Engineering a nanobody against a CBS domain-containing protein

The starting design is a 118-residue nanobody that sits across the N-terminal segment and neighbouring helices of a CBS domain-containing protein from Gammaproteobacteria. All structures and effects described here are computed predictions and may not reflect real binding.

Target sequence: MPKSIEVREYMRTPRTVKHSATVSEAAQVIIENRVSGIVVVDDDGQLVGMLSELDCMQAIVSTVYNGGTPGAEKVKDVMTKDVAVNRPSEDIITVAAEMLKHKHRRRPIVDNGKLVGQISCRQLLRAIKDFGG

Starting nanobody: QVQLVESGGGLVRPGGSLRLSCAASGSSIRKYYMGWYRQAPGKQRELVARILPGGGTYYADSVKGRFTISRDNAKNAVYLQMNSLKPEDTAVYYCNAMNFLGLPVQYWGQGTQVTVSS

Structure prediction before any mutation:
């Protein structure tokens, strides 16, 4: 059992989708990997956004309402573009406090410009349960 | 409400040691996320070390292996043992208590000066 409370001890393998992918493709990644959201990357693998299961649902429902083809929406058109990131060496309690303050449910983890992980409220809760008394 | 009072700061030569103490009053710190921050002149306050109620710890890279945070719930106190001190450790050191019961709430001490100088 780790005694360290650094982000790296609790972060998960990043799950990604290309910005040019469809919402149907993104939803498949979300469902298959049992995550609540995924990181969006460009053709060079650079972080350009985040996409949650709720974002996918909202896009699909809106498209059905407007008579379109659900799931054909482009990820780049529905993703969150203003993405806060954290580093693996950060204190997970500091990250939890910042996520609560900004109402972020998940964040990508970046080390020297490279996407190396993702963290969500679930991973933060595990850390708190392990060491919060 | 929790009130925090730091002590143990002072002037020390490079390579020396100091032990900082943080005495808490008003409430038990047993369930608090306790930490030490420091602020050098002209710099932002930075987290140095944190200890959780269950014993998990965090140390900034610049102090790993040299500093040790500990807690004594019976004495309602938190400590920072600082060994192998360097001039770059010179700062005001602040005790911090954080509680996540509901909204995150933080309490701060007044700070204690640590000066590492030849």

Numbering is sequential along each chain and follows no antibody scheme. The binder's CDR2 loop supplies much of the interface. Its Arg50 forms a salt bridge with target Asp91, lies against Ile93 and hydrogen-bonds to Thr94. Binder Leu52 meets a hydrophobic patch of target Ile5, Ile93 and Phe131, while binder Tyr58 spans target Ile5, Glu6, Glu90 and Asp91. Backbone hydrogen bonds join binder Thr57 to target Lys3 and Ile5, and binder Gly54 to target Phe131. Tyr33 in CDR1 and Phe100 in CDR3 also rest against target Ile93.

1. G54N in the binder is predicted to weaken binding to the target. Gly54 makes a backbone hydrogen bond with target Phe131, whereas the mutant cannot be placed reliably. Glycine may allow a turn that this version of the loop needs, although no new contacts are available to confirm it. The starting sequence remains the working design.

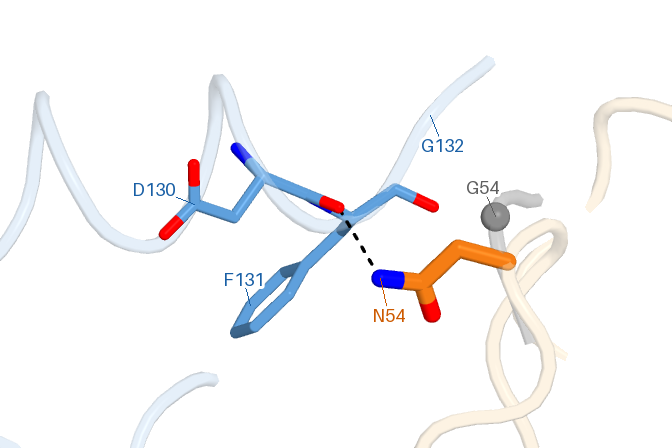
G54N near target Asp130, Phe131 and Gly132, with the old residue in gray, the new side chain in orange and target residues in blue. Dashes in these pictures mark polar contacts in a single prediction; the discussion ignores those that don't recur across predictions.

2. With R50K and Y58E, the binder's predicted hold on the target loosens. No dependable pose emerges. Lysine keeps the charge of Arg50 but may not reproduce its bonds to target Asp91 and Thr94, and glutamate brings negative charge to where Tyr58 lies among acidic target residues. Either could be responsible, and neither is kept.

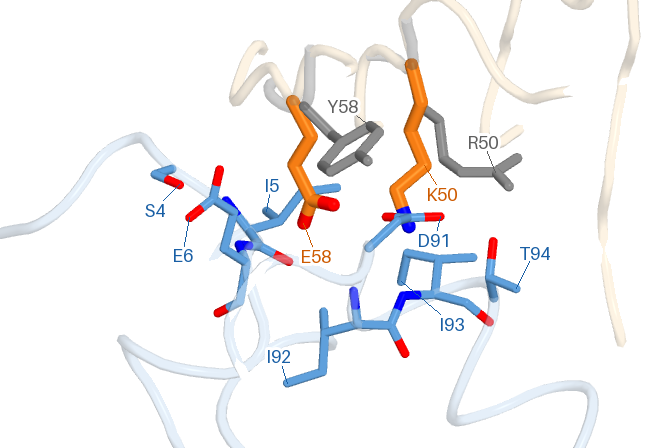
R50K and Y58E laid onto the earlier design's pose, near target Glu6, Asp91, Ile93 and Thr94.

3. Swapping in Y58E and F100L is expected to leave a far weaker binder. Its position on the target is uncertain. Besides the possible repulsion at position 58, it loses the Phe100 ring that covers target Ile93, Ala97 and Leu100. The two effects cannot be separated, and the working design stands.

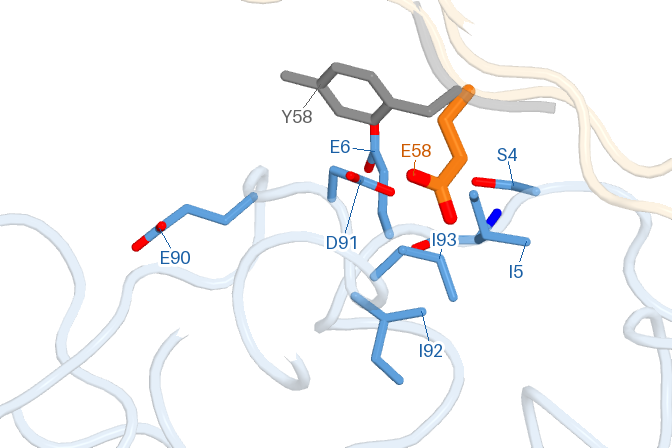
Y58E laid onto the earlier design's pose, beside target Ile5, Glu6, Glu90 and Asp91.

4. R50L and Y59V in the binder are predicted to weaken binding greatly. The mutant finds no convincing placement. Tyr59 only grazes target Glu6, so losing the salt bridge from Arg50 to target Asp91 seems the likelier cause, though Y59V could also disturb the loop. Both mutations are dropped.

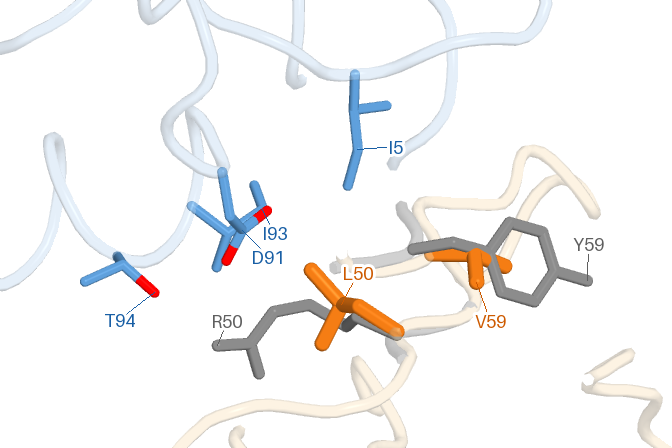
R50L and Y59V laid onto the earlier design's pose, near target Asp91, Ile93 and Thr94.

5. With L52V, the modelled hold on the target tightens. The shorter valine keeps leucine's contacts with target Ile5 and Phe131 but gives up Ile93, which binder Met98 now reaches. A compact hydrophobic side chain may let the surrounding surfaces fit together better. This mutant becomes the working design.

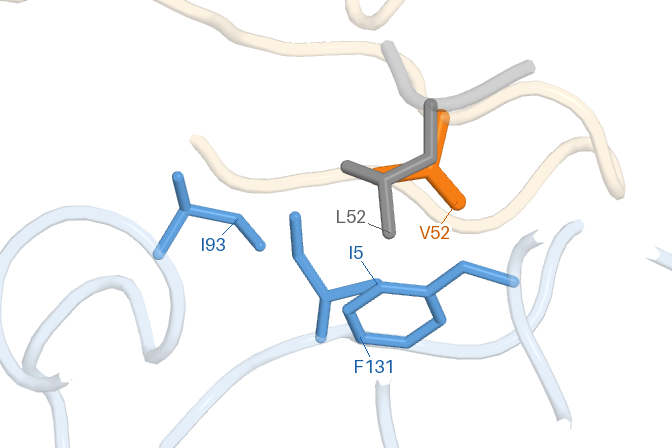
L52V among target Ile5, Ile93 and Phe131.

6. Swapping in G55P and Y58V should, by prediction, leave a weaker binder. Pro55 merely brushes target Pro2 and Lys3, much as glycine brushes Pro2. Val58 still meets target Ile5 and Asp91 but loses tyrosine's reach to Glu6 and Glu90. The reduced coverage or the stiffer backbone may be to blame, and the pair is set aside.

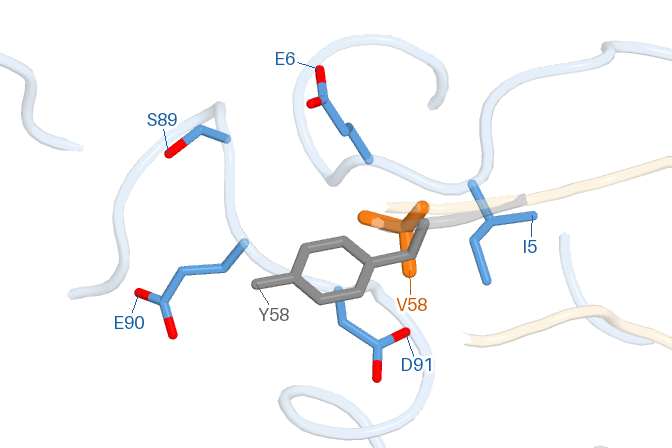
Y58V beside target Ile5, Glu6, Glu90 and Asp91.

7. R50L and Y58K in the binder sharply weaken computed binding. No reliable complex forms in the prediction. Lysine might seem suited to the acidic target residues around position 58, but any attraction apparently fails to offset losing both the tyrosine ring and the salt bridge to target Asp91. The working design is unchanged.

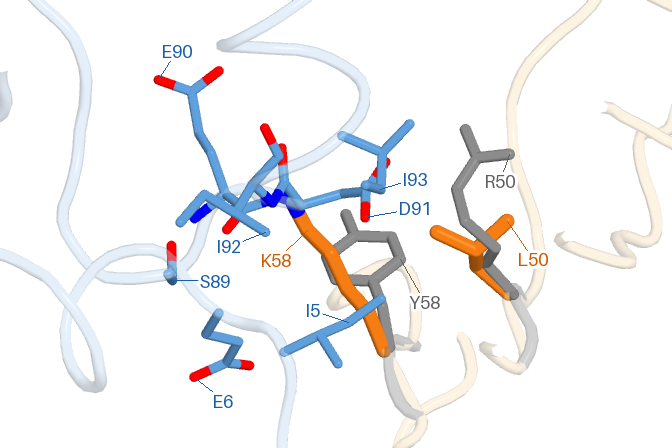
R50L and Y58K laid onto the earlier design's pose, near target Glu6, Glu90, Asp91 and Ile93.

8. With V52M, the predicted hold loosens greatly. Valine fits against target Ile5 and Phe131, whereas the methionine mutant has no settled pose. Both side chains are hydrophobic, which suggests that methionine is too long or too flexible for this patch. Val52 stays.

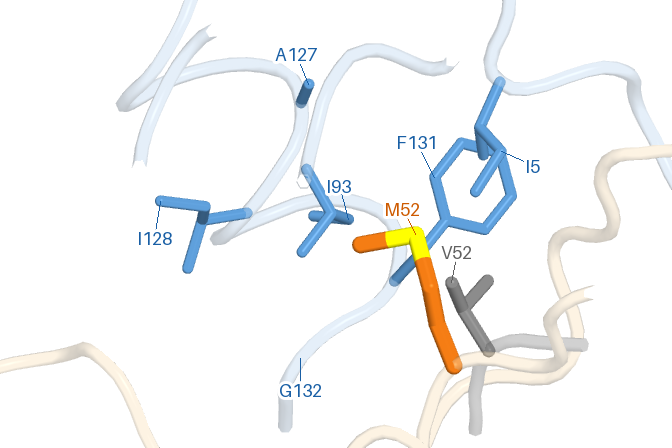
V52M near target Ile5, Ile93, Ile128 and Phe131.

9. Swapping in Y33F and T57V is expected to give a stronger binder. Phe33 keeps tyrosine's contacts with target Ile93 and Phe131. Val57 preserves the backbone bonds to target Lys3 and Ile5 and adds contact with Pro2. Elsewhere, binder Phe100 gains target Ala96, while binder Arg50 loses target Ile5. Each mutation removes a hydroxyl near nonpolar surface, plausibly making burial easier, but neither is tested alone. Both enter the working design.

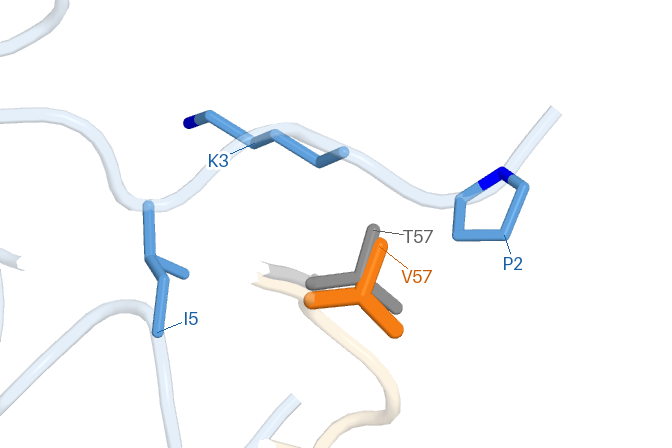
T57V alongside target Pro2, Lys3 and Ile5.

10. G56K and Y58W in the binder are predicted to weaken binding. Where glycine hardly meets the target, Lys56 lies against target Ile5 and Phe131 and hydrogen-bonds to Tyr10. Trp58 loses target Glu6 but bonds to the backbone of Ser89. In CDR3, Leu101 gains target Ala96, while Phe100 loses target Ile93 and Ala96. The larger residues may win local contacts at the expense of the overall fit, and neither is retained.

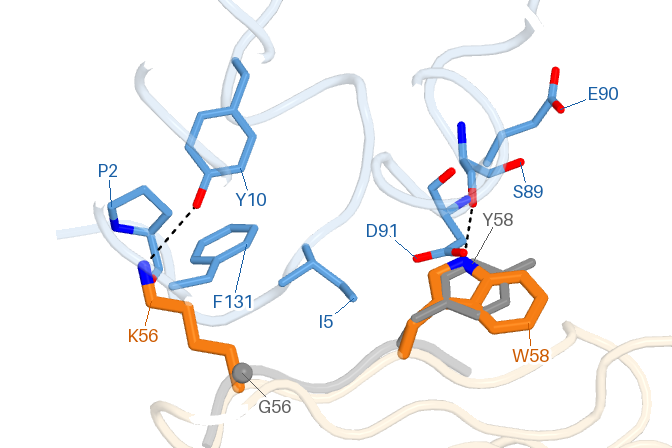
G56K and Y58W near target Ile5, Tyr10, Ser89, Asp91 and Phe131.

11. With V52L, the modelled hold loosens. The restored leucine touches target Ile93 as well as Ile5 and Phe131, but binder Phe33 loses its contact with target Phe131. This agrees with mutant 5 and suggests that extra bulk here hinders a neighbour's packing. The working design keeps valine.

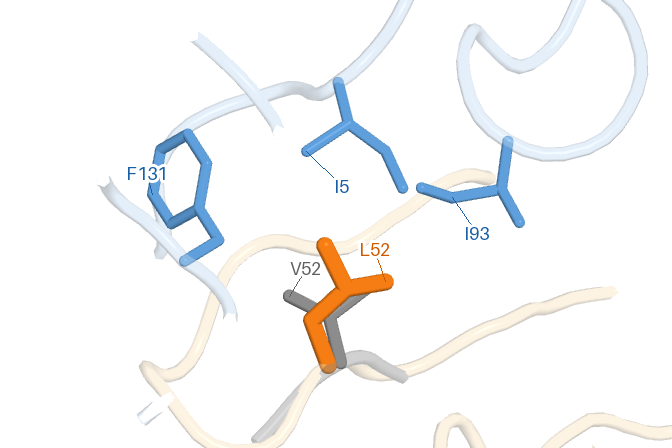
V52L among target Ile5, Ile93 and Phe131.

12. Swapping in R50V and V57M is predicted to leave a much weaker binder. The mutant cannot be positioned with confidence. Val50 cannot form arginine's salt bridge with target Asp91, and Met57 may be less suited than valine to the backbone pairing with target Lys3 and Ile5. Both are discarded.

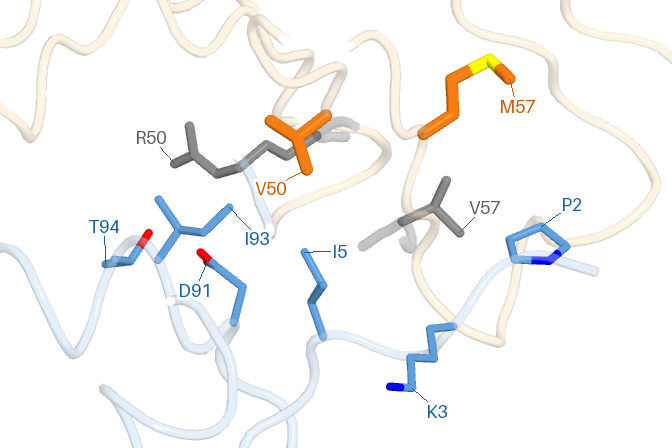
R50V and V57M laid onto the earlier design's pose, near target Pro2, Lys3, Ile5 and Asp91.

13. P53I and Y58T in the binder greatly weaken predicted binding. The pose becomes uncertain. Pro53 only skims target Phe131, though it may shape the loop, and threonine is probably too short to span target Ile5, Glu6, Glu90 and Asp91 as tyrosine does. Neither mutation is carried forward.

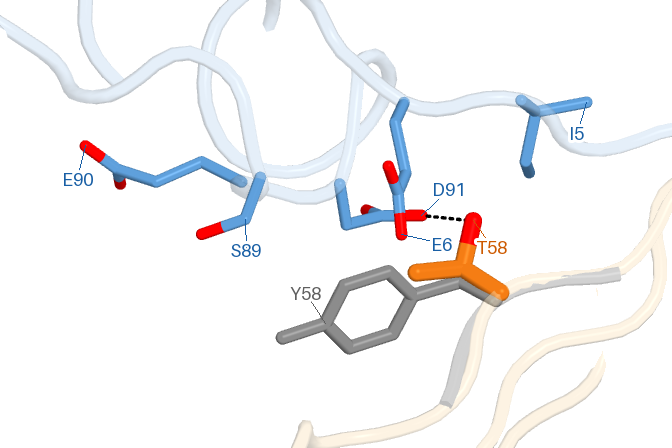
Y58T beside target Ile5, Glu6, Glu90 and Asp91.

14. With V52T and V57I, the computed hold slackens. Thr52 retains contact with target Ile5 and Phe131 and adds a hydrogen bond to the latter's backbone, while Ile57 reproduces valine's contacts. Binder Pro53 gains target Gly132, and binder Phe100 loses target Ala96. These contacts do not clearly explain the result, although burying a hydroxyl may cost more than its bond returns. Both valines stay.

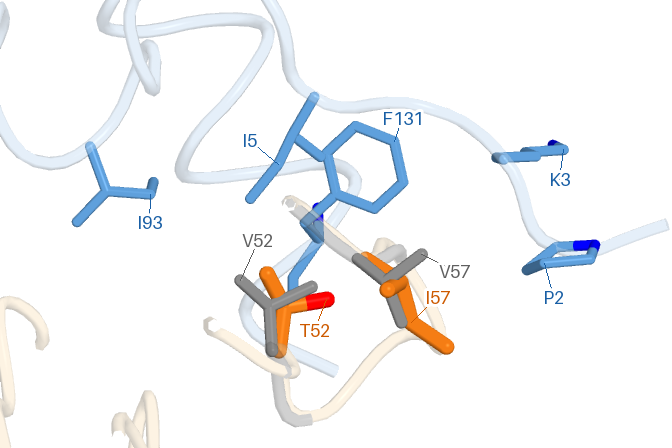
V52T and V57I near target Pro2, Ile5, Ile93 and Phe131.

15. Swapping in P53Q and G54N is expected to make the nanobody a stronger binder. Gln53, like proline, touches the target only lightly. Asn54 trades glycine's backbone hydrogen bond with target Phe131 for packing against that residue, and binder Arg50 regains target Ile5. G54N is unfavourable in mutant 1, so its effect seems to depend on context, perhaps the removal of proline or the intervening mutations. The pair joins the working design.

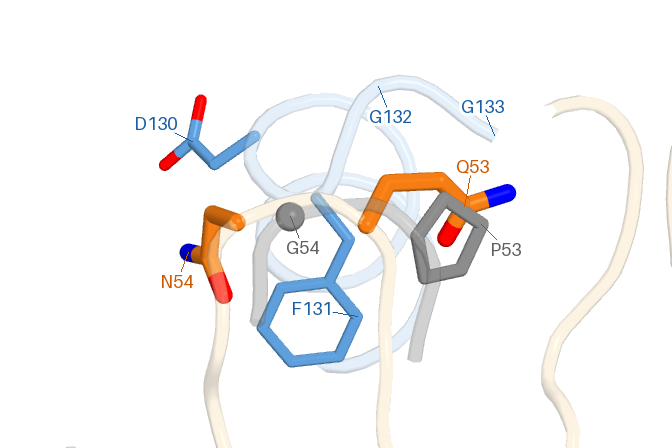
P53Q and G54N beside target Asp130, Phe131, Gly132 and Gly133.

16. Y58D in the binder is predicted to weaken binding severely. No trustworthy pose remains. Aspartate removes the ring that lies against target Ile5 and would put negative charge near target Glu6, Glu90 and Asp91, so lost packing and repulsion probably act together. Tyr58 is kept.

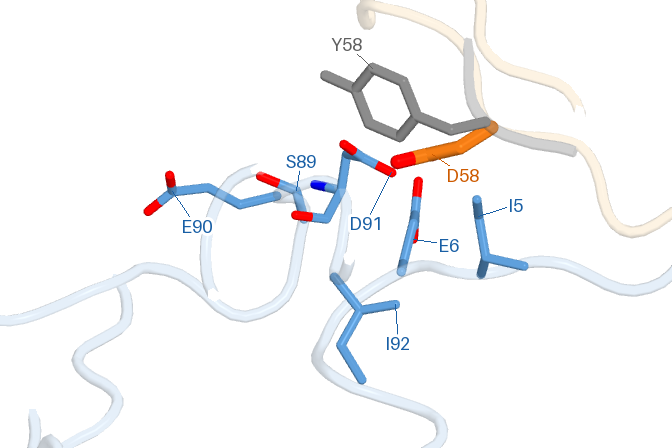
Y58D laid onto the earlier design's pose, beside target Ile5, Glu6, Glu90 and Asp91.

17. With Y58G, the predicted hold loosens greatly. Of tyrosine's contacts, only a faint touch on target Ile5 survives, and binder Val52 loses the contact it now has with target Ile93. Because glycine adds no charge, removing the side chain appears very costly in itself, possibly compounded by a more flexible backbone. The working design stands.

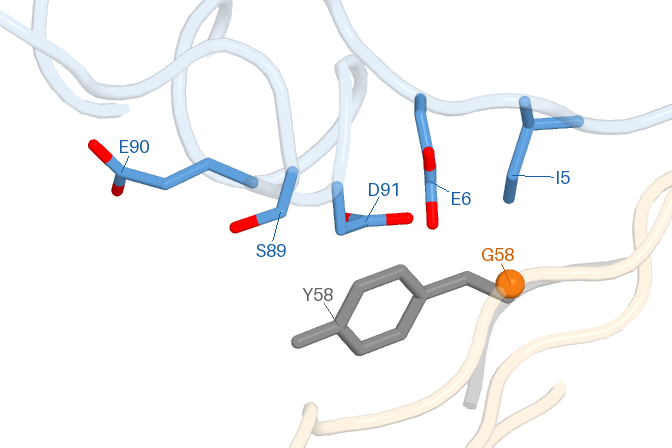
Y58G beside target Ile5, Glu6, Glu90 and Asp91.

18. Swapping in N54G and N99L is expected to leave about as good a binder. Gly54 only grazes target Phe131, where asparagine rests against it, and binder position 99 makes no consistent target contact with either side chain. Unless the mutations offset each other, Asn54 seems dispensable once Gln53 is present. The working design is left as it is.

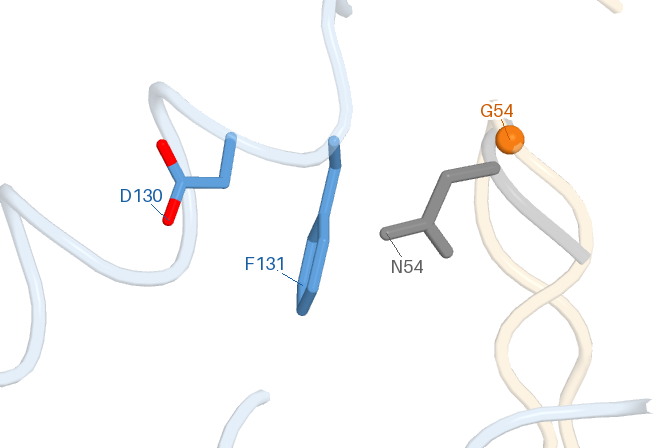
N54G near target Asp130 and Phe131.

The best design overall is mutant 15, which carries Y33F, L52V, P53Q, G54N and T57V. It is predicted to bind far better than the starting design, with moderate confidence in the modelled interface.

Final nanobody: QVQLVESGGGLVRPGGSLRLSCAASGSSIRKYFMGWYRQAPGKQRELVARIVQNGGVYYADSVKGRFTISRDNAKNAVYLQMNSLKPEDTAVYYCNAMNFLGLPVQYWGQGTQVTVSS

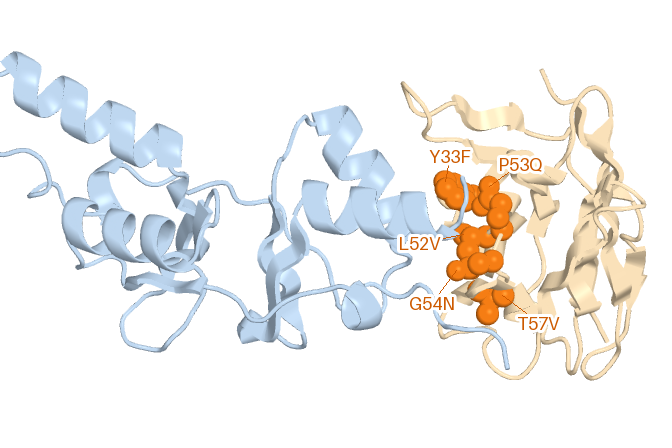
The whole final complex, with the target in pale blue, the binder in pale orange and side chains that differ from the start as orange spheres.

For this target, the predictions favour a binder anchored by Arg50 and Tyr58. The arginine pairs with target Asp91, and every mutant lacking it fares worse, although each also carries another mutation. The tyrosine lays a broad, uncharged ring across target Ile5 and its acidic neighbours. Outside CDR2, binder Phe100 covers target Ala96, Ala97 and Ile128, while framework residues Leu47 and Lys64 respectively touch target Asp91 and form a salt bridge with target Glu6.

On the target's nonpolar surface, the predictions favour hydrophobic side chains of matching size. The clearest case is valine at binder position 52, against target Ile5, Ile93 and Phe131. Binder Phe33 and Val57 are favoured as a pair, with the backbone bonds from position 57 intact, and so are Gln53 and Asn54, though the asparagine appears replaceable. The changes to avoid in the binder are losing Arg50, placing a small or acidic residue at 58, lengthening the side chain at 52, and adding bulk at 56 and 58 together, even when it brings new hydrogen bonds.